# A nanobody against a RelE/StbE-family toxin: the interface, position by position

## The target and its site

The target is an addiction module toxin of the RelE/StbE family from Actinomycetota, and the sequence shown may be one domain of it. Such toxins are the harmful half of toxin–antitoxin pairs, which are common in bacteria. The binder is a nanobody. Both the structures and the effects on binding described here were computed from models, and none has been tested experimentally. Residues are numbered sequentially along each chain as shown, not by an antibody scheme.

Target sequence: MGLLKEVIRLVVRNDEESLAELRRRHRMHELKGNWAGAKECHVANLGDWLCVWQVSDNLAIFLRTGTPDEIFR

The site combines a helix with a neighboring strand. The helix offers greasy residues (Leu4, Ile8, Val12) interspersed with positive ones (Lys5, Arg9, Arg13). The strand contributes Leu59, Ala60, Ile61 and Phe62, then Thr65 and Gly66. Trp49, Asp57 and Asn58 lie in loops.

Starting nanobody: QVQLVESGGGLVQPGGSLRLSCAASGFTSSPDFLYWVRQAPGKGPEWLSHMDVDDGTTKYTDSVKGRFTISRDNAKNTLYLQMNSLKPDDTAVYYCVAVVLDGGLILYWGQGTQVTVSS

In the starting model, the nanobody's Asp32, Asp52 and Asp54 paired with the basic helix residues, Phe33 and Leu101 covered greasy parts of the helix, and Tyr35 hydrogen-bonded to the backbone of the target's Ala60. This design was the first reference.

## CDR2 position 50 and CDR3 position 104

One variant combined His50Met in CDR2 with Gly104Asp in CDR3. His50 rested on the target's Val12 and Leu59, while Gly104 only grazed Leu4. The pair was predicted to improve binding and became the reference. Met50 kept Val12 but not Leu59, and Asp104 still only grazed Leu4, so the contacts do not explain the gain.

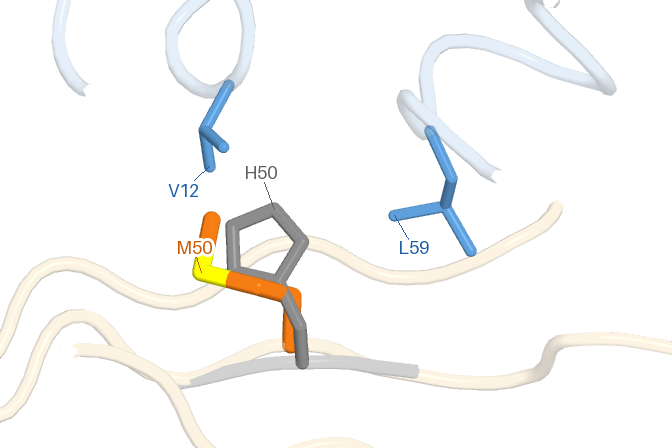
Close-up of His50Met, with the old side chain in gray, the new one in orange and the target's Val12 and Leu59 in blue. The close-ups each come from a single predicted structure, whose polar contacts are dashed; the discussion ignores those that don't recur across predictions.

## CDR1 positions 33 and 35, beside CDR3 position 103

Phe33Trp was paired with Gly103Leu. In the reference, Phe33 lay against the target's Ile8, Arg9 and Val12, and Gly103 made slight contact with Leu4 and Trp49. This variant was a poorer predicted binder, and the reference stayed. Trp33 touched the same three residues, whereas Leu103 had no lasting contact. Nothing in these contacts clearly accounts for the loss.

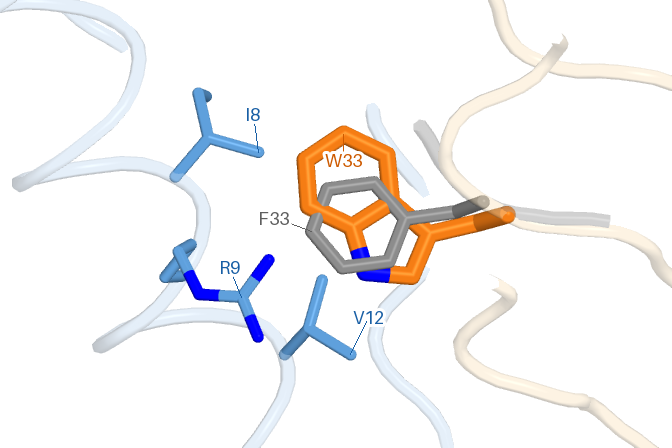
Close-up of Phe33Trp with the target's Ile8, Arg9 and Val12.

The mutations Tyr35Asn and Gly103Ala came together. Tyr35 reached from CDR1 to hydrogen-bond with the backbone of Ala60; Gly103 had its slight contacts with Leu4 and Trp49. The variant was predicted to diminish binding and was not kept. Asn35 touched nothing steadily, Ala103 behaved like the glycine, and Phe33 lost Arg9. Asparagine is polar but shorter than tyrosine, so it may simply not have reached the strand.

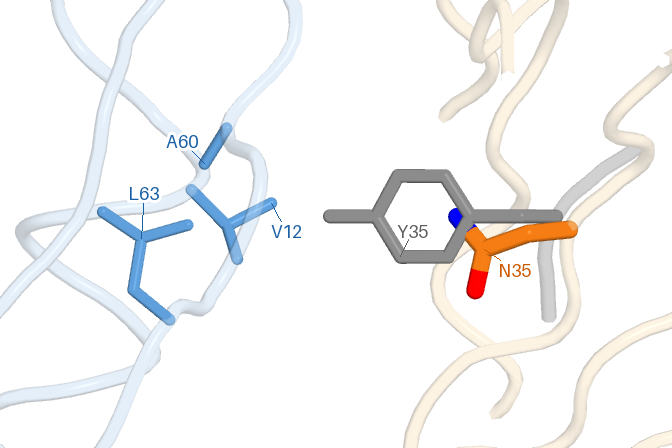
Close-up of Tyr35Asn with the target's Val12, Ala60 and Leu63.

Another variant joined Phe33Leu to Gly103Phe, replacing the aromatic ring over Ile8, Arg9 and Val12 and the glycine near Leu4 and Trp49. It was predicted to impair binding, so the reference was unchanged. Leu33 gave up Arg9 but gained Phe62, while Phe103 only brushed Trp49. The binder's Lys59 also lost its packing against Asn58. Which mutation did the harm cannot be told from this pair.

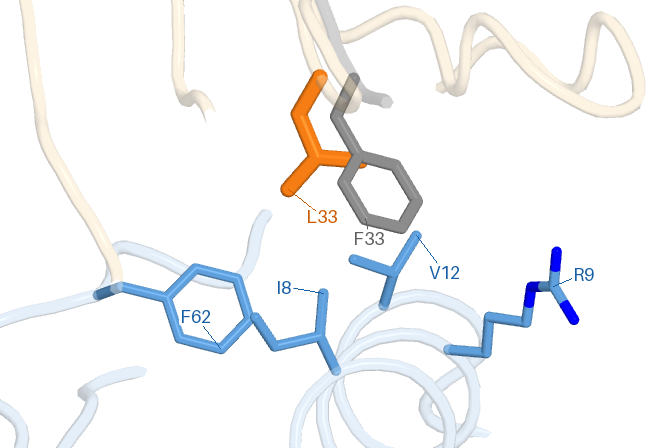
Close-up of Phe33Leu with the target's Ile8, Arg9, Val12 and Phe62.

Tyr35Leu and Gly103Asn again altered the residue bonded to Ala60's backbone and the glycine beside Leu4 and Trp49. This was a far poorer predicted binder and was dropped. The modeling gave no trustworthy placement for the pair, so no new contacts can be read. Leucine cannot make a side-chain hydrogen bond, which may have contributed.

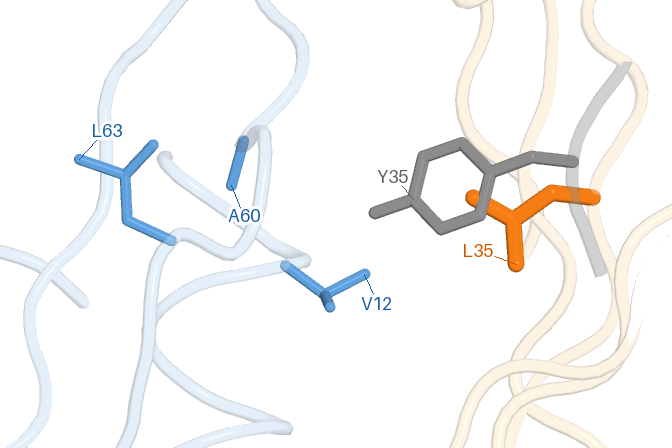
Close-up of Tyr35Leu with the target's Val12, Ala60 and Leu63.

In Phe33Arg with Tyr35Gln, both CDR1 residues changed at once: the ring on Ile8, Arg9 and Val12, and the tyrosine bonded to Ala60's backbone. The variant was predicted to diminish binding severely, and the reference stood. Its binding position could not be modeled reliably. A positive charge placed near Arg9 would probably be repelled, though the change at position 35 may have mattered as well.

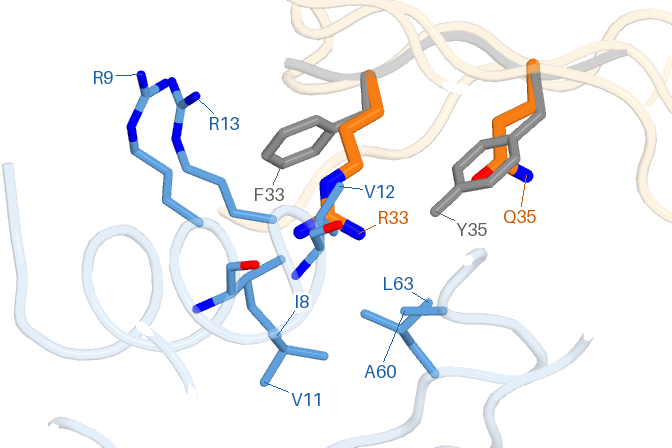
Close-up of Phe33Arg and Tyr35Gln, laid onto the earlier design's pose, with the target's Ile8, Arg9, Val11, Val12, Arg13, Ala60 and Leu63.

Phe33Leu also appeared with Thr57Tyr in CDR2. Phe33 had its usual contacts with Ile8, Arg9 and Val12, whereas Thr57 had no steady contact with the target. This variant was a better predicted binder, and both mutations entered the reference. Leu33 sat on Ile8, Val12 and Phe62, and Tyr57 lay against Arg13. That new aromatic contact may have outweighed the loss of Asp54's salt bridge with Arg9. Asp62 also moved away from the target's like-charged Asp57.

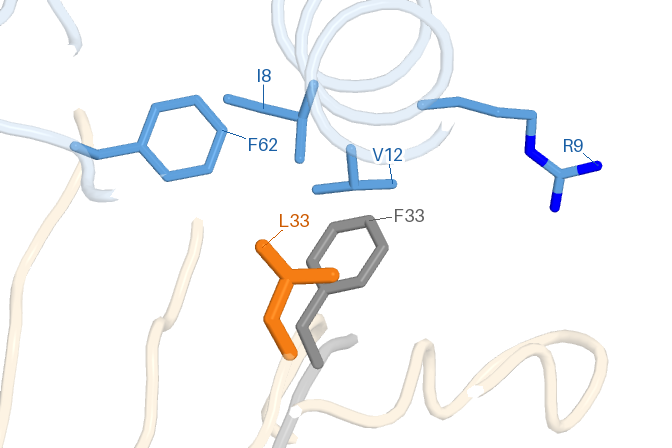
Close-up of Phe33Leu with the target's Ile8, Arg9, Val12 and Phe62.

## CDR2 positions 55 and 59

Asp55Trp was tried with Leu107Met. Asp55 formed salt bridges with the target's Arg9 and Arg13, while Leu107, in CDR3, grazed Phe62. Predicted binding was about level with the reference, which was retained. Trp55 packed against Arg9, Val12 and Arg13, and Met107 still only grazed Phe62. Elsewhere, Tyr57 gained Val12 and Leu105 gained Leu63 and Arg64, but Leu33 lost Ile8 and Val12, and Asp52 lost its bridge to Arg13. Broad aromatic contact may roughly have paid for the missing charge.

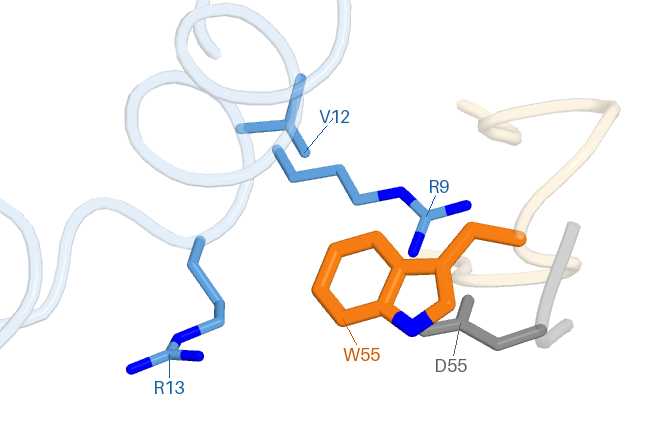
Close-up of Asp55Trp with the target's Arg9, Val12 and Arg13.

The next pair was Asp55Thr and Lys59Gly. Besides Asp55's two salt bridges, it removed a lysine that hydrogen-bonded to the backbone of Val12, Arg13 and Asn58, and also bonded to and packed on Asn58. The variant was predicted to impair binding and was set aside. Thr55 touched Arg9 without a charge to offer, and Gly59 merely skimmed Leu59. Asp52 lost Arg13 and Asp104 lost a hydrogen bond to Thr65. The likely reason is that neither replacement could restore the polar contacts removed.

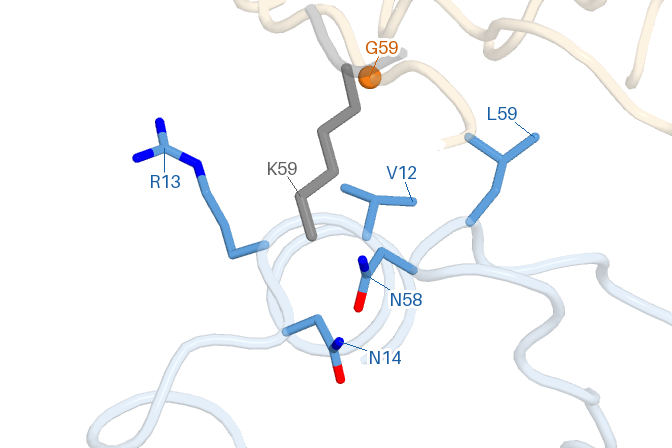
Close-up of Lys59Gly with the target's Val12, Arg13, Asn14, Asn58 and Leu59.

## Positions 33 and 57, with CDR3 positions 103 and 104

Leu33Tyr and Tyr57Leu were introduced together. Leu33 covered Ile8, Val12 and Phe62, and Tyr57 packed on Arg13. Binding was predicted to be nearly unchanged, and the reference remained. Tyr33 kept Ile8 and Val12 but not Phe62, while Leu57 hardly met Arg13. Met50 lost Leu59, Asp54 lost its salt bridge with Lys5, and Asp62 returned to Asp57. The contacts do not show what offset these losses.

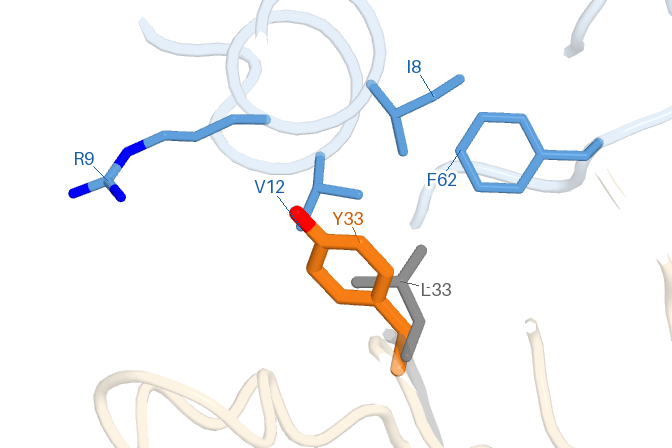
Close-up of Leu33Tyr with the target's Ile8, Arg9, Val12 and Phe62.

Tyr57Ile was combined with Asp104Gly, removing the aromatic ring on Arg13 and an aspartate that, in this reference, hydrogen-bonded to Thr65. It was a much poorer predicted binder and was rejected. Ile57 scarcely touched Arg13, and Gly104 made only slight contact with Met1, Leu4 and Thr65. Asp52's bridge to Arg13 and two of Lys59's backbone hydrogen bonds were lost too. Losing the ring and the acid together probably hurt, but their shares cannot be separated.

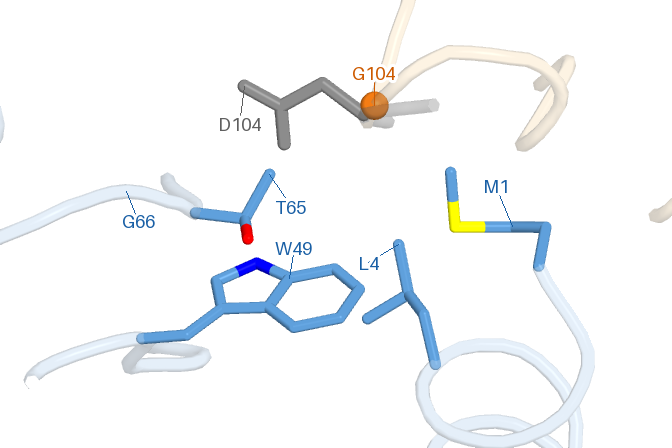
Close-up of Asp104Gly with the target's Met1, Leu4, Trp49, Thr65 and Gly66.

With Leu33Gly and Gly103Asp, the side chain over Ile8, Val12 and Phe62 disappeared, and a charge arrived beside Leu4 and Trp49. Predicted binding fell sharply, leaving the reference in place. No dependable pose emerged. Glycine has no side chain to cover the greasy patch, a plausible part of the problem.

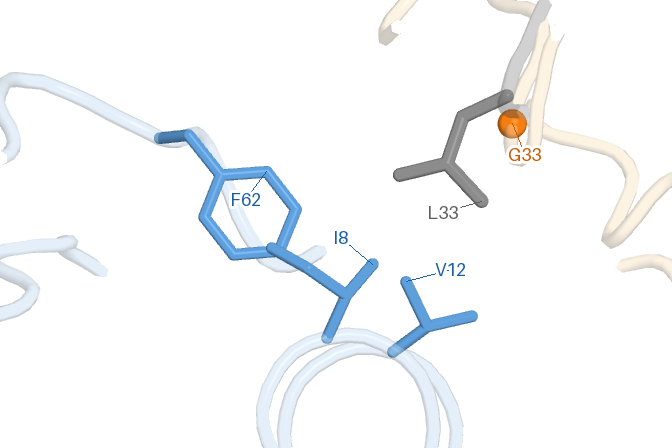
Close-up of Leu33Gly with the target's Ile8, Val12 and Phe62.

Leu33Tyr returned alongside Gly103Tyr, again changing the leucine on Ile8, Val12 and Phe62 and the glycine near Leu4 and Trp49. The variant was predicted to bind about as well as the reference, which did not change. Tyr33 held Ile8 and Val12, but Tyr103 found no steady contact. Met50 lost Leu59 and Asp54 lost Lys5, while Leu105 exchanged Phe62 for Leu63. Tyrosine's large, partly greasy ring may be an adequate stand-in for leucine at position 33.

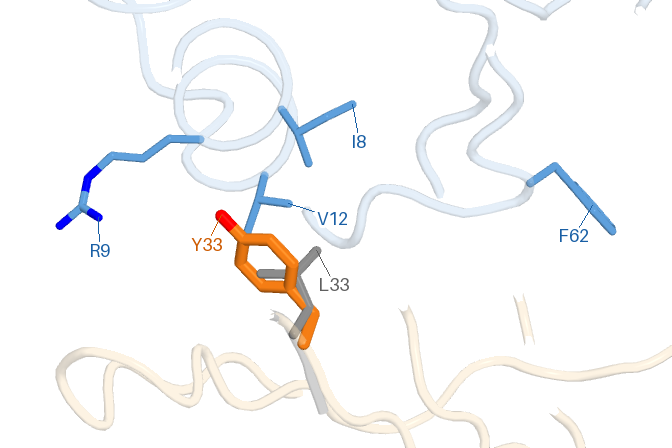
Close-up of Leu33Tyr with the target's Ile8, Arg9, Val12 and Phe62.

## CDR3 positions 101 and 105, with positions 32, 57 and 104

Tyr57Phe was joined by Leu101Val. Tyr57 packed on Arg13, and Leu101 covered Leu4, Lys5 and Ile8. The pair was predicted to boost binding, and both mutations were carried forward. Phe57 kept Arg13, while the smaller Val101 kept Leu4 and Lys5 but lost Ile8. Asp104 gained a hydrogen bond to Trp49 and Asp32 packed on Lys5, although Asp54 lost its salt bridge there. The added contact from Asp104 may have helped; the credit cannot be divided between the two mutations.

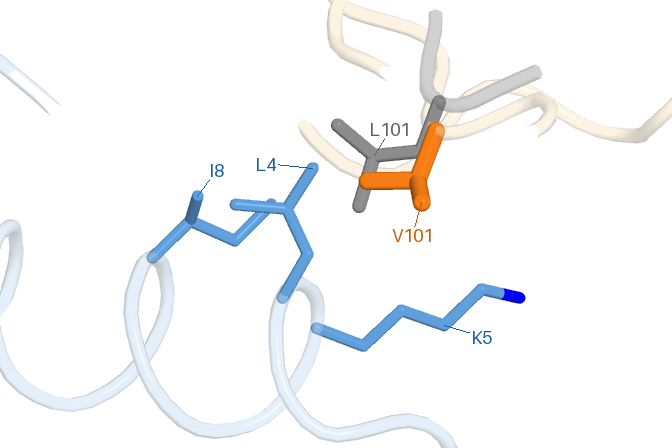
Close-up of Leu101Val with the target's Leu4, Lys5 and Ile8.

Tyr35Ile accompanied Leu105Gln. Tyr35 still bonded to Ala60's backbone, and Leu105 nestled among Leu4, Ile8, Phe62 and Thr65. This variant was a far poorer predicted binder, so the reference held. It yielded no reliable pose. Isoleucine cannot replace tyrosine's hydrogen bond, and glutamine puts a polar group into a mostly greasy pocket; either could plausibly have done damage.

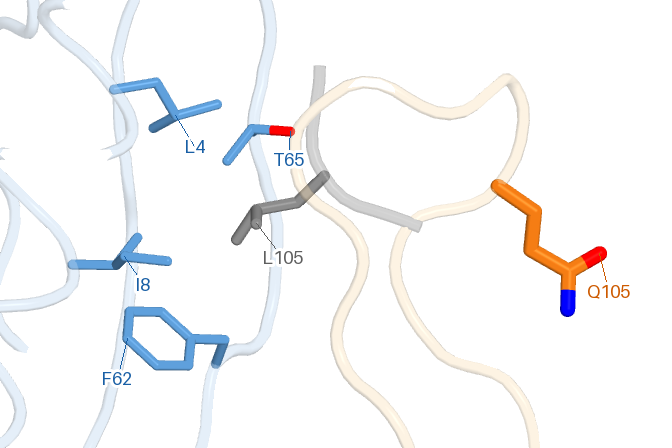
Close-up of Leu105Gln, laid onto the earlier design's pose, with the target's Leu4, Ile8, Phe62 and Thr65.

Asp32Leu and Leu105Pro changed CDR1 and CDR3 together. Asp32 packed on and formed a salt bridge with Lys5, and Leu105 filled the space among Leu4, Ile8, Phe62 and Thr65. The variant was predicted to impair binding greatly and was discarded. Leu32 touched Lys5 and Ile8 but had no charge to pair with the lysine. Pro105 met Phe62, Arg64 and Thr65, losing Leu4 and Ile8. New bonds from Tyr35 and Asp54 evidently did not compensate for the missing charge and greasy contact.

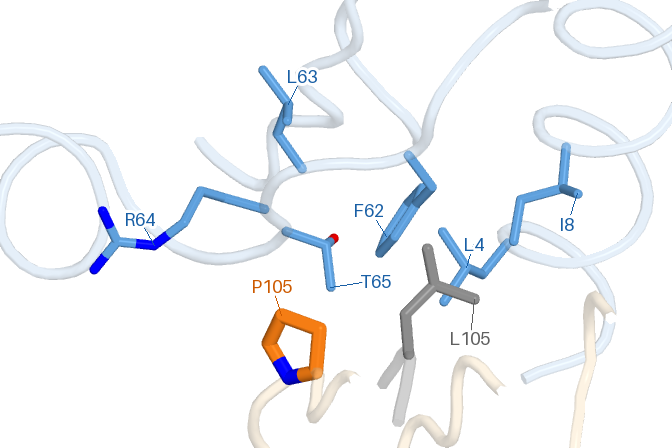
Close-up of Leu105Pro with the target's Leu4, Ile8, Phe62, Leu63, Arg64 and Thr65.

Phe57Ile was coupled to Leu105Ile, affecting the ring on Arg13 and the leucine on Leu4, Ile8, Phe62 and Thr65. Predicted binding dropped heavily, and the reference was kept. Ile105 retained all four contacts, but Ile57 barely met Arg13, and Asp52 lost its bridge to the same arginine. The missing aromatic surface is a likely contributor, though the contacts seem too little changed to explain so large a fall.

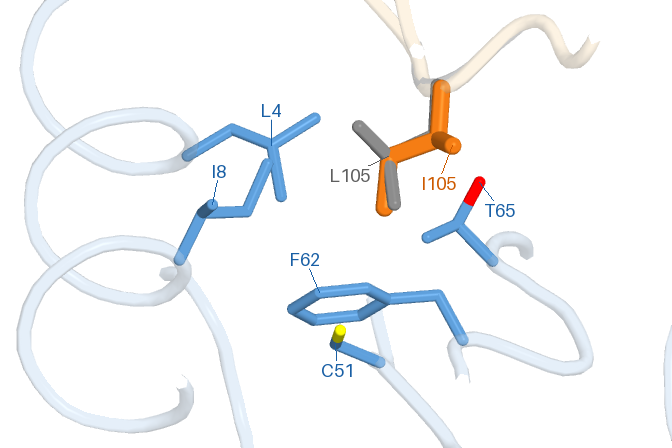
Close-up of Leu105Ile with the target's Leu4, Ile8, Cys51, Phe62 and Thr65.

In Asp104Leu with Leu105Tyr, an acid hydrogen-bonded to Trp49 and Thr65 was replaced along with its greasy neighbor on Leu4, Ile8, Phe62 and Thr65. This was predicted to diminish binding strongly, and neither mutation was retained. Leu104 only skimmed Leu4 and Thr65. Tyr105 spread over Ile8, Phe62, Leu63, Arg64 and Thr65 and bonded to Arg64's backbone, but Asp52 and Asp55 lost their bridges to Arg9. The lost polar and charged contacts probably outweighed the wider reach.

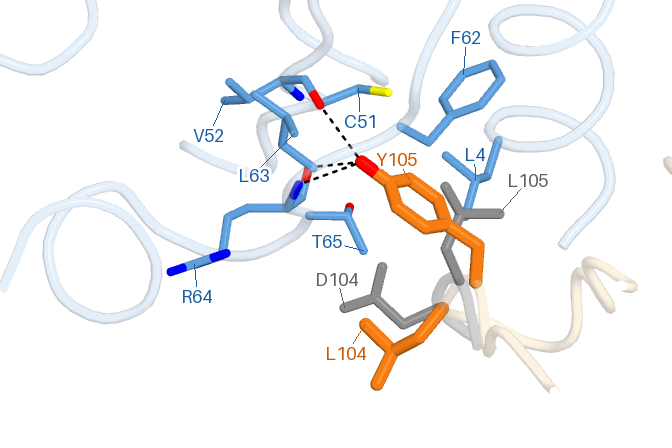
Close-up of Asp104Leu and Leu105Tyr with the target's Leu4, Cys51, Val52, Phe62, Leu63, Arg64 and Thr65.

## CDR1 position 35 and CDR2 position 52

Tyr35Asn was tested with Asp52Asn. Tyr35 supplied the hydrogen bond to Ala60's backbone, and Asp52 bridged Arg9 and Arg13. The variant was a poorer predicted binder and did not displace the reference. Asn35 had no steady contact, and Asn52 only grazed Arg9 and Val12. Asp55 lost Arg9 as well. Asparagine is neutral, so it could not keep the salt bridges at position 52.

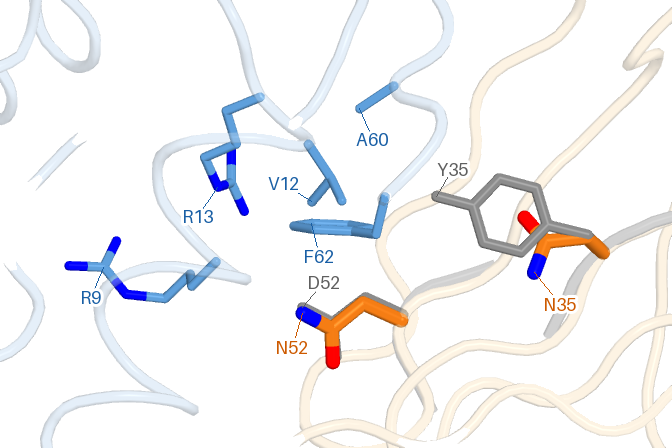
Close-up of Tyr35Asn and Asp52Asn with the target's Arg9, Val12, Arg13, Ala60 and Phe62.

## The best design

The best design was therefore the reference set by Tyr57Phe and Leu101Val. Relative to the start it carried His50Met, Phe33Leu, Thr57Phe, Leu101Val and Gly104Asp, and it was a far better predicted binder.

Final nanobody: QVQLVESGGGLVQPGGSLRLSCAASGFTSSPDLLYWVRQAPGKGPEWLSMMDVDDGFTKYTDSVKGRFTISRDNAKNTLYLQMNSLKPDDTAVYYCVAVVVDGDLILYWGQGTQVTVSS

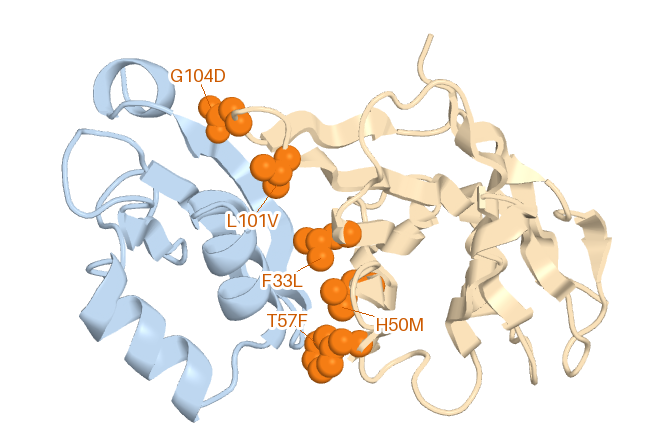
The whole final complex, with the target in pale blue, the binder in pale orange and the side chains that differ from the start as orange spheres.

## What this target wants from a binder

The predictions favor acids facing the basic helix. Asp32 pairs with Lys5, while Asp52, Asp54 and Asp55 pair with Arg9 and, in two cases, Arg13. Tryptophan at position 55 was roughly neutral, so packing may sometimes substitute for charge there.

They also favor a greasy side chain at position 33, over Ile8 and Val12. Leucine served well and tyrosine about equally; glycine and arginine, each in a pair, fared very badly. At position 57 an aromatic ring on Arg13 looks best. Leucine was tolerated once, beside another change, but isoleucine appeared in two steep losses.

Tyr35 is best left alone: every replacement, always in company, came with a predicted loss. Leu105 looks similarly demanding, although Ile105 kept the contacts and the reason remains unclear. Lys59, with its several hydrogen bonds, also seems worth keeping, on the evidence of one paired change.

Position 104 seems to suit aspartate, which can hydrogen-bond to Thr65 and Trp49. Methionine at position 50 and valine at position 101 belong to the best design, but neither was isolated. At position 103, none of the larger residues tried brought a predicted gain, so glycine is the sensible default. Because every variant paired two mutations, single changes would be the clearest way to test these lessons.